Engineer: The target is a plasmid stabilization system protein from Gammaproteobacteria, possibly one domain of it. The binder is a nanobody. Residue numbers simply count along each chain, without an antibody numbering scheme.

Target sequence: MRFEYSFAFRDQLHDRFYYLARHIGQIATQELLDSFIAGFEGRVNGHPESTPLCIEAADLGFTTYHDYVDPKLQLRAIYRFSESEGIVYPLLFLSTKQSIRQALIQYCLRQ
Starting nanobody: QVQLQESGGGLVQPGGSLRLSCAASGTISNILFSGWYRQAPGKERELVASIIFDDFILYAESVEGRFTISRDNVKNTLYLQMNSLKPEDTAMYYCRDRRTGSWGQGTQVTVSS

Here is the predicted structure of the unmutated complex.
Amino acid sequence: MRFEYSFAFRDQLHDRFYYLARHIGQIATQELLDSFIAGFEGRVNGHPESTPLCIEAADLGFTTYHDYVDPKLQLRAIYRFSESEGIVYPLLFLSTKQSIRQALIQYCLRQ
Amino acid sequence: QVQLQESGGGLVQPGGSLRLSCAASGTISNILFSGWYRQAPGKERELVASIIFDDFILYAESVEGRFTISRDNVKNTLYLQMNSLKPEDTAMYYCRDRRTGSWGQGTQVTVSS
Repeated sequence: MRFEYSFAFRDQLHDRFYYLARHIGQIATQELLDSFIAGFEGRVNGHPESTPLCIEAADLGFTTYHDYVDPKLQLRAIYRFSESEGIVYPLLFLSTKQSIRQALIQYCLRQ
Repeated sequence: QVQLQESGGGLVQPGGSLRLSCAASGTISNILFSGWYRQAPGKERELVASIIFDDFILYAESVEGRFTISRDNVKNTLYLQMNSLKPEDTAMYYCRDRRTGSWGQGTQVTVSS
């Protein structure tokens, strides 16, 4: 299964890297973010629709977006799946403390 | 399962170049390289170059502009091109895959006159 990460996702992950590196150092930060991406891709690979639908996205008219959460890391990925292409599109990378609705609105305005 | 093997180290004079390779093998369809690390004797291991996506690349300040990380998805190989090498770059160099979690044997880089 192929994964195509949005620019917004990459920017958000990049911002998270710099934030975390100031607190726990670069090596621990790299390990943490690698662990999240590996867990996310492992969960979604072969089973892209096994995670809950994103309610906040559905409220905005995007009824096929999914919400993956790593509860240990308190990080999340909002993604969609294109069955016809066989591609998962991770759209947003957020902490569980961030508003999904506000992040989705900003993502849509940048399109 | 993924296994990683570093190679390409050696002895080089200051100002020289080396290209390190990290080959991934085993049953893989979605390898996740984390990047290159190094450790000099008596020092802490440090991140040299980070890669998560093809275009999310970070370099340690001490190597920026001299080292270039790249990946060959066909060969499942991660590279580190090291130019303008300095004695301070002398270290054991490692790559890492998050799935194995283990550090390999590494490849020694020695920069001296």

How does the starting design sit?

Analyst: Nothing here has been tested at the bench; structures and outcomes alike are model-based predictions. In the model, the nanobody lies mostly across target helices. CDR2 is central: Phe53 rests among target Tyr5, Phe9, Arg10 and Leu13, Phe56 against His14 and Phe17, and Leu58 on Phe17. Ser50 hydrogen-bonds to Gln30, and Asp55 forms a salt bridge with Arg10. From CDR1, Leu32 touches Ile37. In CDR3, Arg96 pairs with Glu31 and Arg98 lies against Asp34. Framework residues Tyr37, Arg45 and Leu47 cover Ile27 and Gln26.

Engineer: The first candidate combines Ser34Gly + Phe53Pro + Leu58Asn + Arg98Tyr. How does it fare?

Analyst: It scores below the parent sequence, which stays as it is. Ser34 only grazes target Gln30 and Asp34, but the other three binder residues make real contacts. The model cannot place the variant reliably, so the new contacts are unknown. One plausible factor is that proline and asparagine offer less hydrophobic surface than the phenylalanine and leucine they replace.

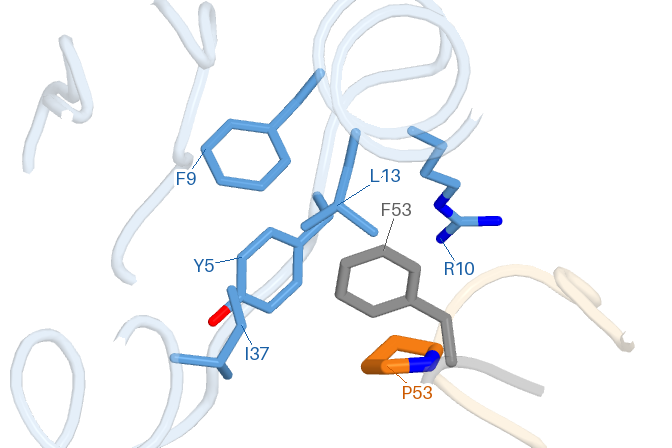
Phe53Pro laid onto the parent pose, with the old side chain gray, the new one orange, and target Tyr5, Phe9, Arg10, Leu13 and Ile37 blue. The close-ups each come from a single predicted structure, whose polar contacts are dashed; the description keeps to bonds found in a majority of the models.

Engineer: What about Ser50Glu + Phe56Gly, both in CDR2?

Analyst: Predicted affinity falls, and neither replacement is kept. In the parent, Ser50 hydrogen-bonds to target Gln30 while Phe56 covers His14 and Phe17. No trustworthy pose emerges for the variant. Glycine has no side chain to cover those two residues, which probably hurts, though the pair cannot be separated.

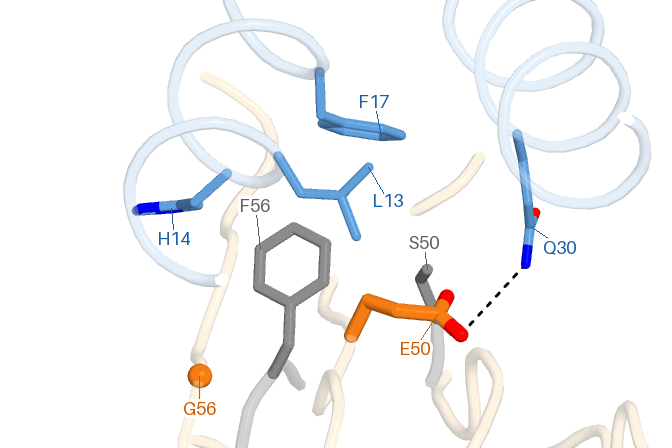
Close-up of Phe56Gly and Ser50Glu near target Leu13, His14, Phe17 and Gln30.

Engineer: The next candidate is Ser34His + Ser50Gly + Ile52Thr. Does it help?

Analyst: It comes out behind in the prediction, so the parent sequence stands. Ser34 and Ile52 have only light contact with the target, whereas Ser50 holds Gln30 through its side chain. Glycine cannot make that side-chain hydrogen bond, a likely but unproven contributor. The variant's own position is too uncertain to read.

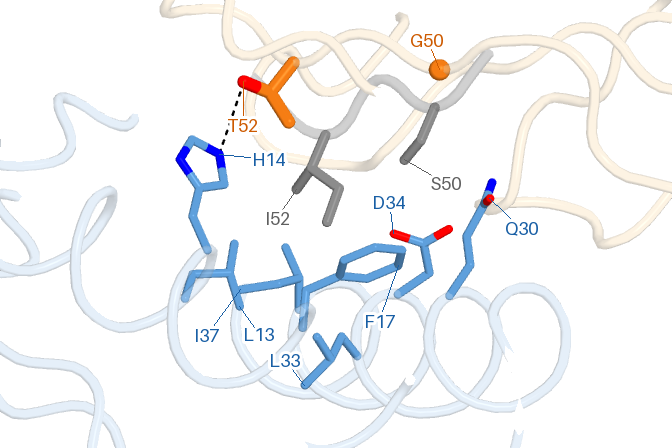
Close-up of Ile52Thr and Ser50Gly, with target Leu13, His14, Phe17, Gln30, Leu33, Asp34 and Ile37.

Engineer: Now Phe53Tyr + Arg96Glu, one in CDR2 and one in CDR3?

Analyst: The combination is predicted to be deleterious and is dropped. Phe53 sits among target Tyr5, Phe9, Arg10 and Leu13, and Arg96 has its salt bridge to Glu31. The modelled variant has no dependable pose. Glutamate would face Glu31 with like charge, so repulsion may contribute; the share due to tyrosine is unknown.

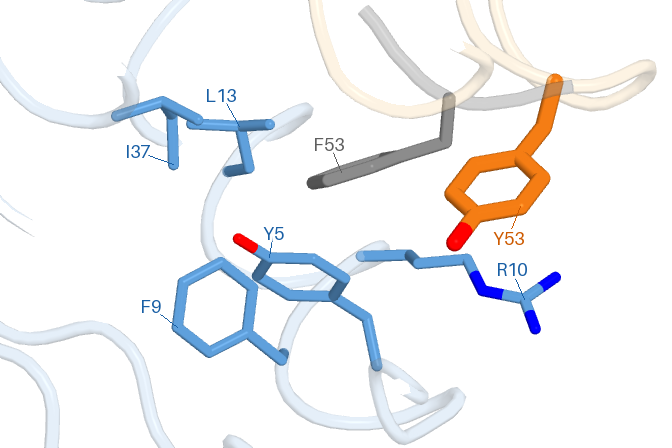
Close-up of Phe53Tyr with target Tyr5, Phe9, Arg10, Leu13 and Ile37.

Engineer: Phe56Ser comes alone. What does it do?

Analyst: It is expected to reduce affinity, and the parent sequence keeps Phe56. With a single replacement, the drop belongs to this position. Phe56 rests on target His14 and Phe17; serine is small and polar, so it probably gives up hydrophobic cover there. Its actual contacts cannot be read, because the placement is unreliable.

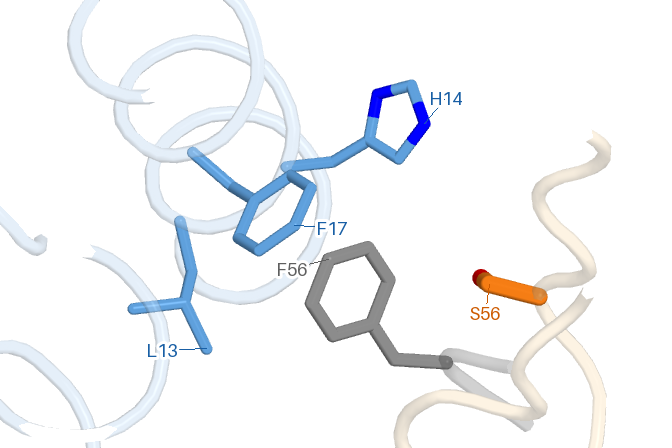
Close-up of Phe56Ser with target Leu13, His14 and Phe17.

Engineer: Next, Leu58Val + Arg98Asn. Any change?

Analyst: Predicted to be neutral: it scores about level with the parent sequence, which is retained. Val58 still meets target Phe17, and Asn98 still lies against Asp34 while adding a hydrogen bond to it. The pose shifts somewhat. Asparagine gives up arginine's positive charge beside an acid, which may offset the new hydrogen bond.

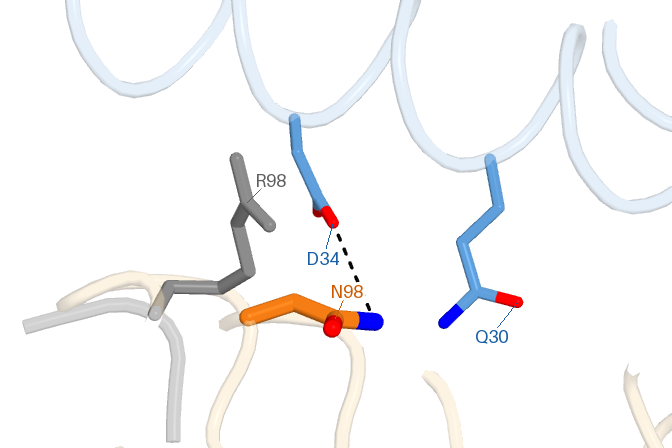
Arg98Asn, with the old binder laid onto the new pose, near target Gln30 and Asp34.

Engineer: How about Asn30Leu + Ile51Met + Ile52Ala + Asp55Gly?

Analyst: This candidate ranks behind the parent sequence, which is unchanged. Asn30 and Ile51 have no steady target contact to lose, and Ile52 has only a faint one with Leu13 and Gln30. Asp55 has more at stake, since glycine cannot keep its salt bridge to Arg10. That loss is a reasonable suspect, but the model offers no firm pose to confirm it.

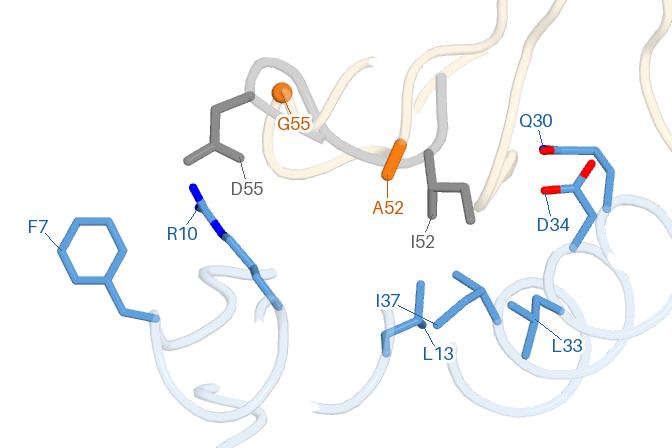
Ile52Ala and Asp55Gly laid onto the parent pose, with target Phe7, Arg10, Leu13, Gln30, Leu33, Asp34 and Ile37.

Engineer: And Ser34Asp + Ile51Pro + Phe53Thr + Phe56His?

Analyst: Predicted affinity falls again, and none of the four is adopted. Two hydrophobic anchors change together: Phe53, over target Tyr5, Phe9, Arg10 and Leu13, and Phe56, over His14 and Phe17. Threonine and histidine are more polar, which may suit these surfaces less well. The variant's pose is unresolved, so blame cannot be divided.

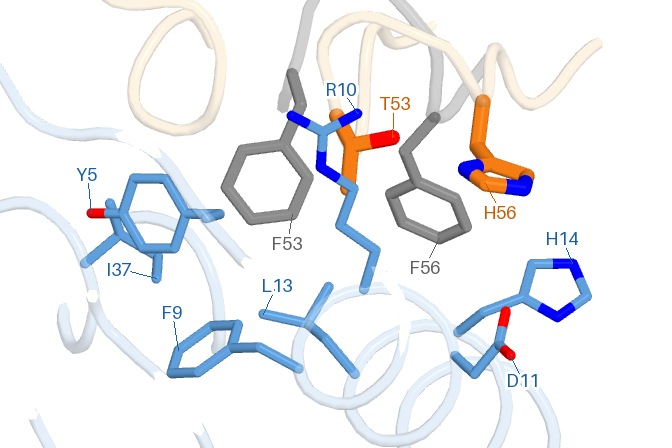
Phe53Thr and Phe56His laid onto the parent pose, with target Tyr5, Phe9, Arg10, Asp11, Leu13, His14 and Ile37.

Engineer: The next candidate puts larger aromatics in two loops: Leu32Tyr + Phe56Trp. What is the prediction?

Analyst: It comes out ahead, and both replacements enter the parent sequence. Leu32 touches only target Ile37; Tyr32 reaches Asp34, Ile37 and Ala38. Trp56 keeps His14 and Phe17 and adds Tyr18. Elsewhere, binder Ile31 gains Tyr5 and Ile37, and Phe33 gains Phe17, while Phe53 loses Phe9. The larger side chains plausibly cover more surface, but the gain belongs to the pair.

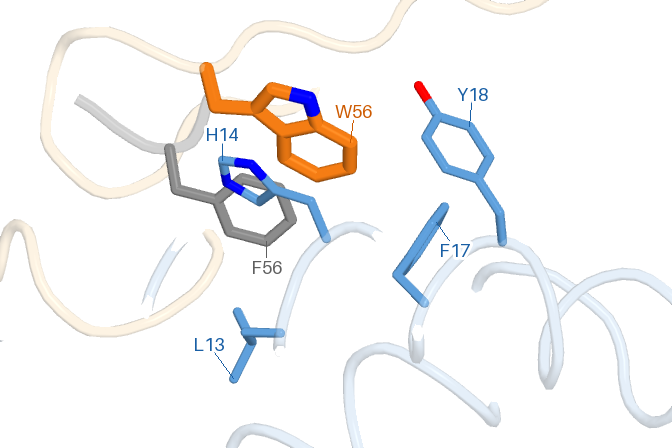
Close-up of Phe56Trp with target Leu13, His14, Phe17 and Tyr18.

Engineer: On that new parent, what happens with Ile31Leu + Ser50Asp + Phe53Ile + Leu58Val?

Analyst: It scores far below the parent sequence, and all four are discarded. Before the change, Ile31 meets target Tyr5 and Ile37, Phe53 meets Tyr5 and Arg10, Ser50 bonds to Gln30, and Leu58 covers Phe17. Three replacements swap one hydrophobic residue for another; only Asp50 adds a charge. That may matter, but without a reliable pose the size of the drop remains unexplained.

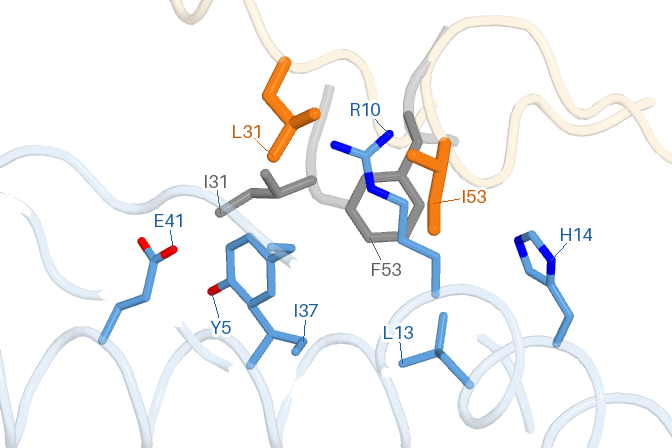
Phe53Ile and Ile31Leu laid onto the parent pose, with target Tyr5, Arg10, Leu13, His14, Ile37 and Glu41.

Engineer: Then Phe33Ser + Ile52Phe + Phe53Leu + Trp56Ile, which rearranges the hydrophobic residues of CDR1 and CDR2?

Analyst: Predicted affinity rises by a large margin, and the whole set is carried forward. Phe33 touches Phe17, Gln30, Leu33 and Asp34 of the target. Ser33 keeps Gln30 and the backbone hydrogen bond to Asp34, and adds a side-chain one. Phe52, replacing an isoleucine with only slight contacts, now covers Leu13, Phe17 and Leu33. Leu53 moves to Leu13 and His14, and Ile56 retains His14, Phe17 and Tyr18. The pose shifts, costing framework contacts from Tyr37 and Leu47. Perhaps Phe52 takes over the hydrophobic role Phe33 gives up; no single replacement can claim the gain.

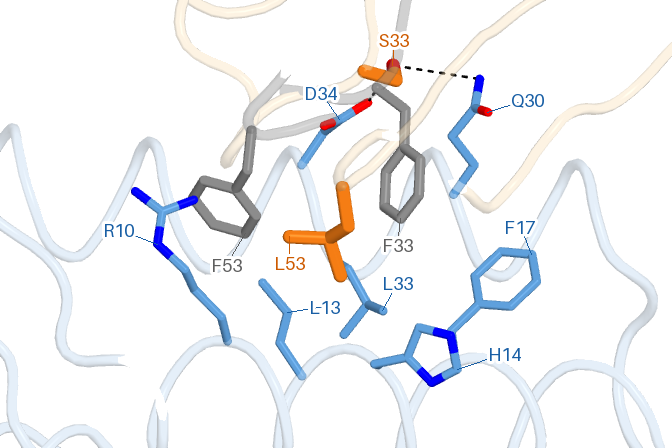
Close-up of Phe33Ser and Phe53Leu with target Arg10, Leu13, His14, Phe17, Gln30, Leu33 and Asp34.

Engineer: What does Tyr32Lys + Leu53Tyr + Asp55Glu do to this parent?

Analyst: It is predicted to be deleterious, so the parent sequence remains. Tyr32 lies against target Ile37, Ala38 and Glu41 and hydrogen-bonds to Glu41 and to the backbone of Ile37; Lys32 has no steady contact. Tyr53 actually gains partners, including a hydrogen bond to Asp34, and Glu55 keeps Asp55's hydrogen bond to His14. The losses at position 32 may outweigh those gains, though the pose also shifts.

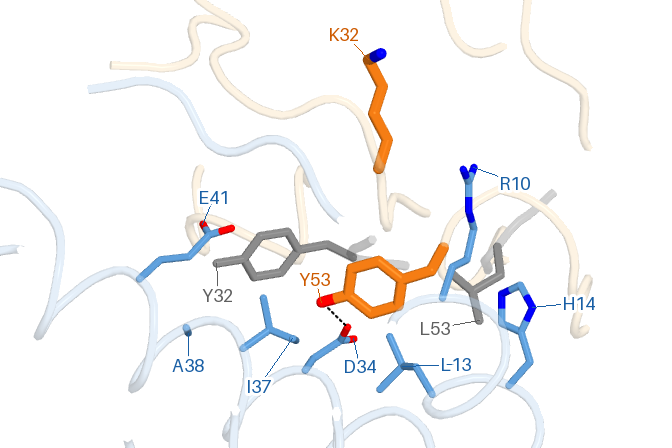
Close-up of Leu53Tyr and Tyr32Lys with target Arg10, Leu13, His14, Asp34, Ile37, Ala38 and Glu41.

Engineer: Leu58Val returns, this time by itself. Does it matter here?

Analyst: It comes out ahead of the parent sequence and becomes part of it. Here the credit does go to one replacement. Leu58 contacts target Gln26 and Gln30; Val58 keeps Gln26 and meets Phe17 instead of Gln30. The smaller side chain may simply fit better beside Phe17 in this context.

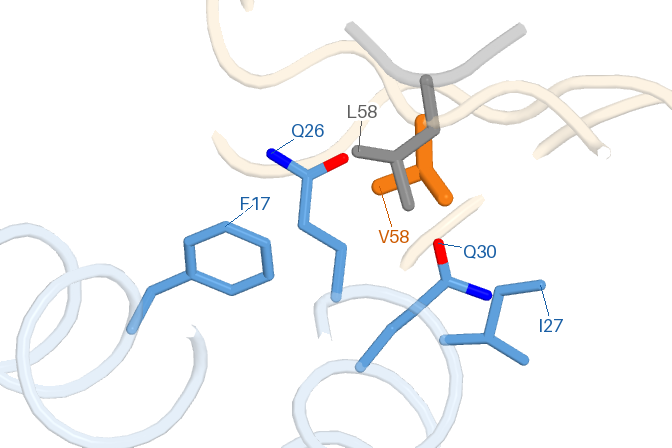
Close-up of Leu58Val with target Phe17, Gln26, Ile27 and Gln30.

Engineer: Next is Ser34Val + Ile57Leu + Arg99Lys. Where does it land?

Analyst: It scores above the parent sequence, and all three replacements are kept. The contacts do not explain why. Position 34 has no steady contact before or after, and position 57 only brushes target Gln26 in both. Lys99 loosens Arg99's salt bridge with Glu41 to a slight touch. Elsewhere, Asn30 gains a backbone hydrogen bond to Arg10, while Tyr32 loses its bond to the backbone of Ile37 and Phe52 loses Leu13.

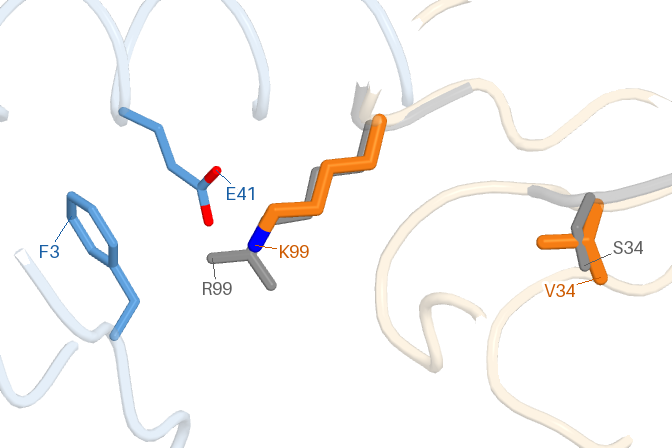
Close-up of Arg99Lys and Ser34Val with target Phe3 and Glu41.

Engineer: How does Asn30Glu + Tyr32Asp + Asp55His + Val58Tyr compare?

Analyst: Predicted affinity falls sharply, and the parent sequence is untouched. Glu30 loses the backbone hydrogen bond to target Arg10. Asp32 loses every steady contact Tyr32 has with Ile37, Ala38 and Glu41, and its negative charge probably suits a site near Glu41 poorly. His55 now rests on Arg10; Tyr58 keeps Phe17 and Gln26 and trades Ile27 for Tyr18. The pose shifts and Ile31 loses partners too, so the damage has no single owner.

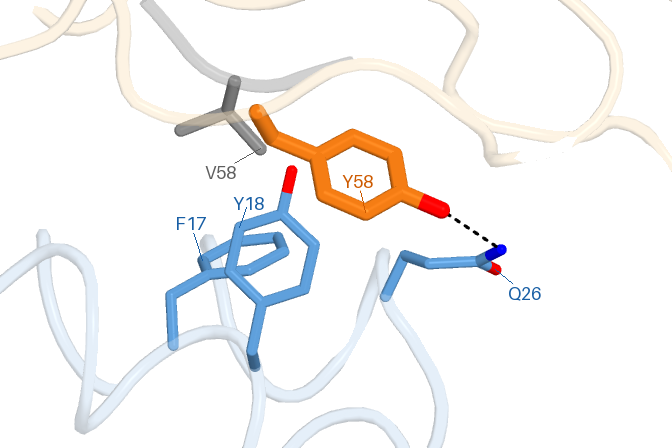
Val58Tyr, with the old binder laid onto the new pose, near target Phe17, Tyr18 and Gln26.

Engineer: What about Phe52Gly + Leu53Asn, side by side in CDR2?

Analyst: It falls far behind in the prediction, and neither is adopted. Phe52 covers target Phe17 and Leu33; Gly52 has no steady contact. Leu53 rests on Leu13 and His14, while Asn53 keeps only Leu13. Removing hydrophobic surface at neighbouring positions is a likely cause, without showing which matters more.

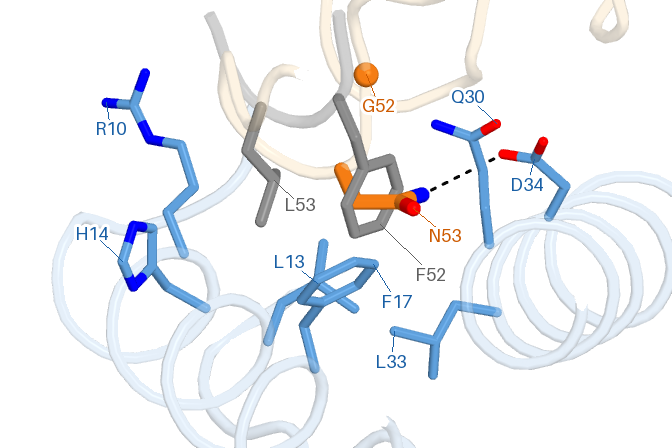
Close-up of Leu53Asn and Phe52Gly with target Arg10, Leu13, His14, Phe17, Gln30, Leu33 and Asp34.

Engineer: And Tyr32Ala + Ser50Glu + Val58Asp?

Analyst: It is expected to reduce affinity greatly, leaving the parent sequence in place. Ala32 gives up Ile37, Ala38 and Glu41 of the target for a faint touch on Asp34. Asp58 loses Phe17 and only skims Gln26 and Ile27. Glu50, by contrast, still hydrogen-bonds to Gln30. The lost contacts at 32 and 58 are the likelier problem: alanine is too small to replace tyrosine's reach, and aspartate puts charge where valine is hydrophobic.

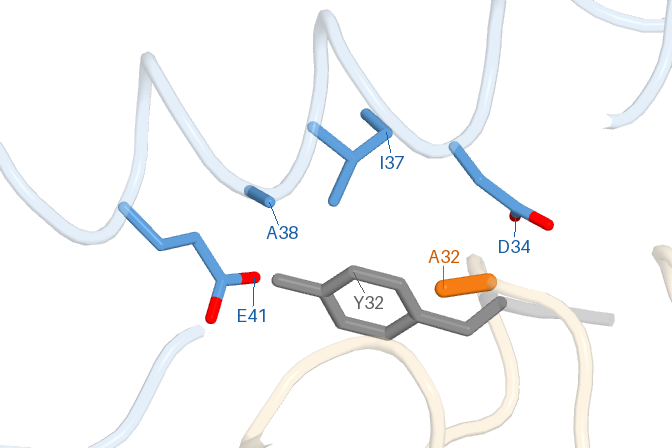
Close-up of Tyr32Ala with target Asp34, Ile37, Ala38 and Glu41.

Engineer: Tyr32Arg + Val58Ile offers a positive charge near target Glu41. What does the model say?

Analyst: It scores far below the parent sequence, and both are rejected. Arg32 does form a salt bridge with Glu41, but loses Tyr32's contacts with Ile37 and Ala38. Ile58 keeps Phe17 and gains Tyr18, but gives up Gln26 and Ile27. The pose shifts, and Asn30 and Ile31 lose contacts as well. The new charge pair evidently does not make up for the other changes, though their separate effects are unknown.

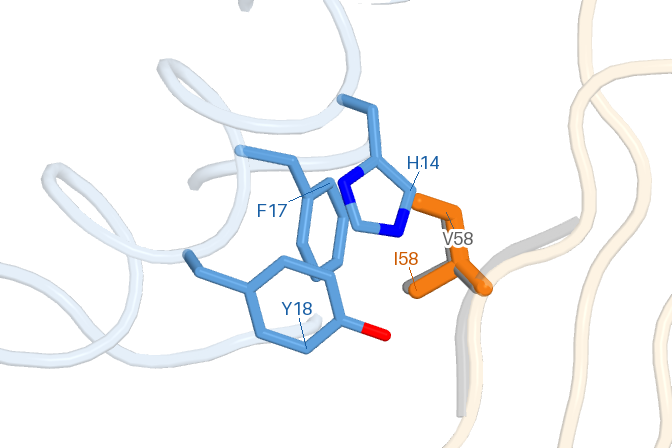
Val58Ile, with the old binder laid onto the new pose, near target His14, Phe17 and Tyr18.

Engineer: Consider Asn30Ser + Ile31Val + Phe52Ile + Leu53Phe.

Analyst: Predicted affinity falls, and the parent sequence holds. Ser30 loses the backbone hydrogen bond to target Arg10. Val31 keeps Tyr5 and Ile37 but not Arg10 or Leu13. Ile52 keeps Phe17 but not Leu33, and Phe53 trades His14 for Arg10. Ser33 gains a hydrogen bond to Gln30. The smaller side chains at 31 and 52 probably cover less surface, but the four changes remain entangled.

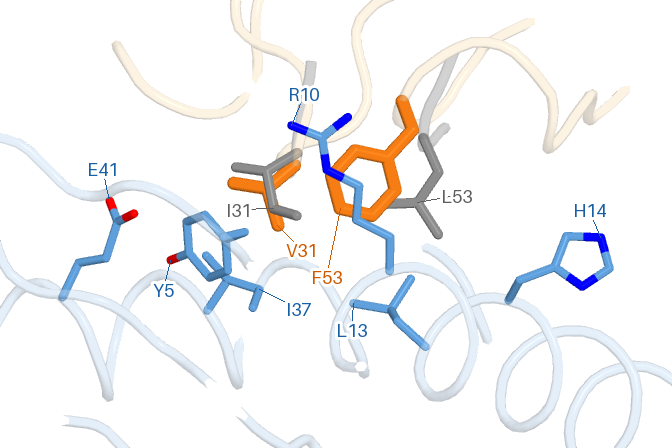
Close-up of Ile31Val and Leu53Phe with target Tyr5, Arg10, Leu13, His14, Ile37 and Glu41.

Engineer: Which design is the overall best?

Analyst: The parent sequence set by Ser34Val + Ile57Leu + Arg99Lys. It is predicted to bind far better than the starting design, and its modelled interface is confident.

Final sequence: QVQLQESGGGLVQPGGSLRLSCAASGTISNIYSVGWYRQAPGKERELVASIFLDDILVYAESVEGRFTISRDNVKNTLYLQMNSLKPEDTAMYYCRDRKTGSWGQGTQVTVSS

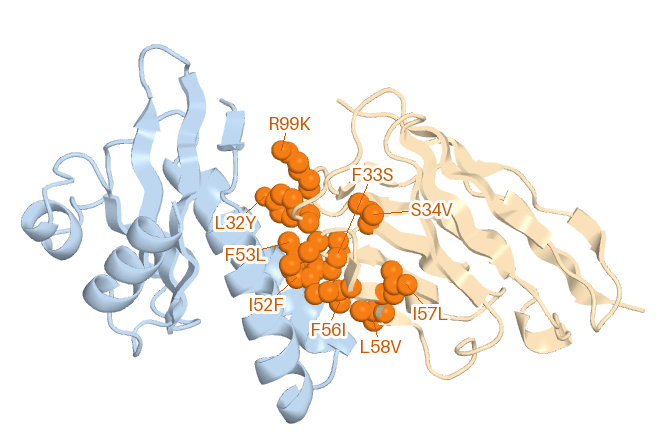
The whole final complex, with the target pale blue, the binder pale orange, and side chains that differ from the start shown as orange spheres.

Engineer: So what does this target want from a binder?

Analyst: The predictions favor a hydrophobic CDR2 surface over the helices. Position 56 needs hydrophobic bulk against target His14, Phe17 and Tyr18: serine alone lowers the prediction, and glycine and histidine appear only in losing sets. Phenylalanine at 52 and leucine at 53 arrive in a strongly favored set, and every later set that changes them falls behind. At 58, valine is favored on its own in the later context; tyrosine, aspartate and isoleucine appear only in losing sets.

In CDR1, tyrosine at 32 seems to suit the mixed patch of Ile37, Ala38 and Glu41. Lysine, aspartate, alanine and arginine all coincide with losses, always alongside other changes. Isoleucine at 31 adds hydrophobic cover, and Ser33 brings small, polar contacts to Asp34 and Gln30. Ser50 is worth keeping for its bond to Gln30, since glycine, aspartate and glutamate there occur only in losing sets.

The predictions advise against cutting back hydrophobic side chains at 52 and 56, or trading Tyr32 for a charge, even one that can pair with Glu41. Arg98 beside Asp34 looks more tolerant, as asparagine there is part of a neutral pair. The benefit of the changes at 34, 57 and 99 has no clear contact-based explanation, so they teach less than the rest.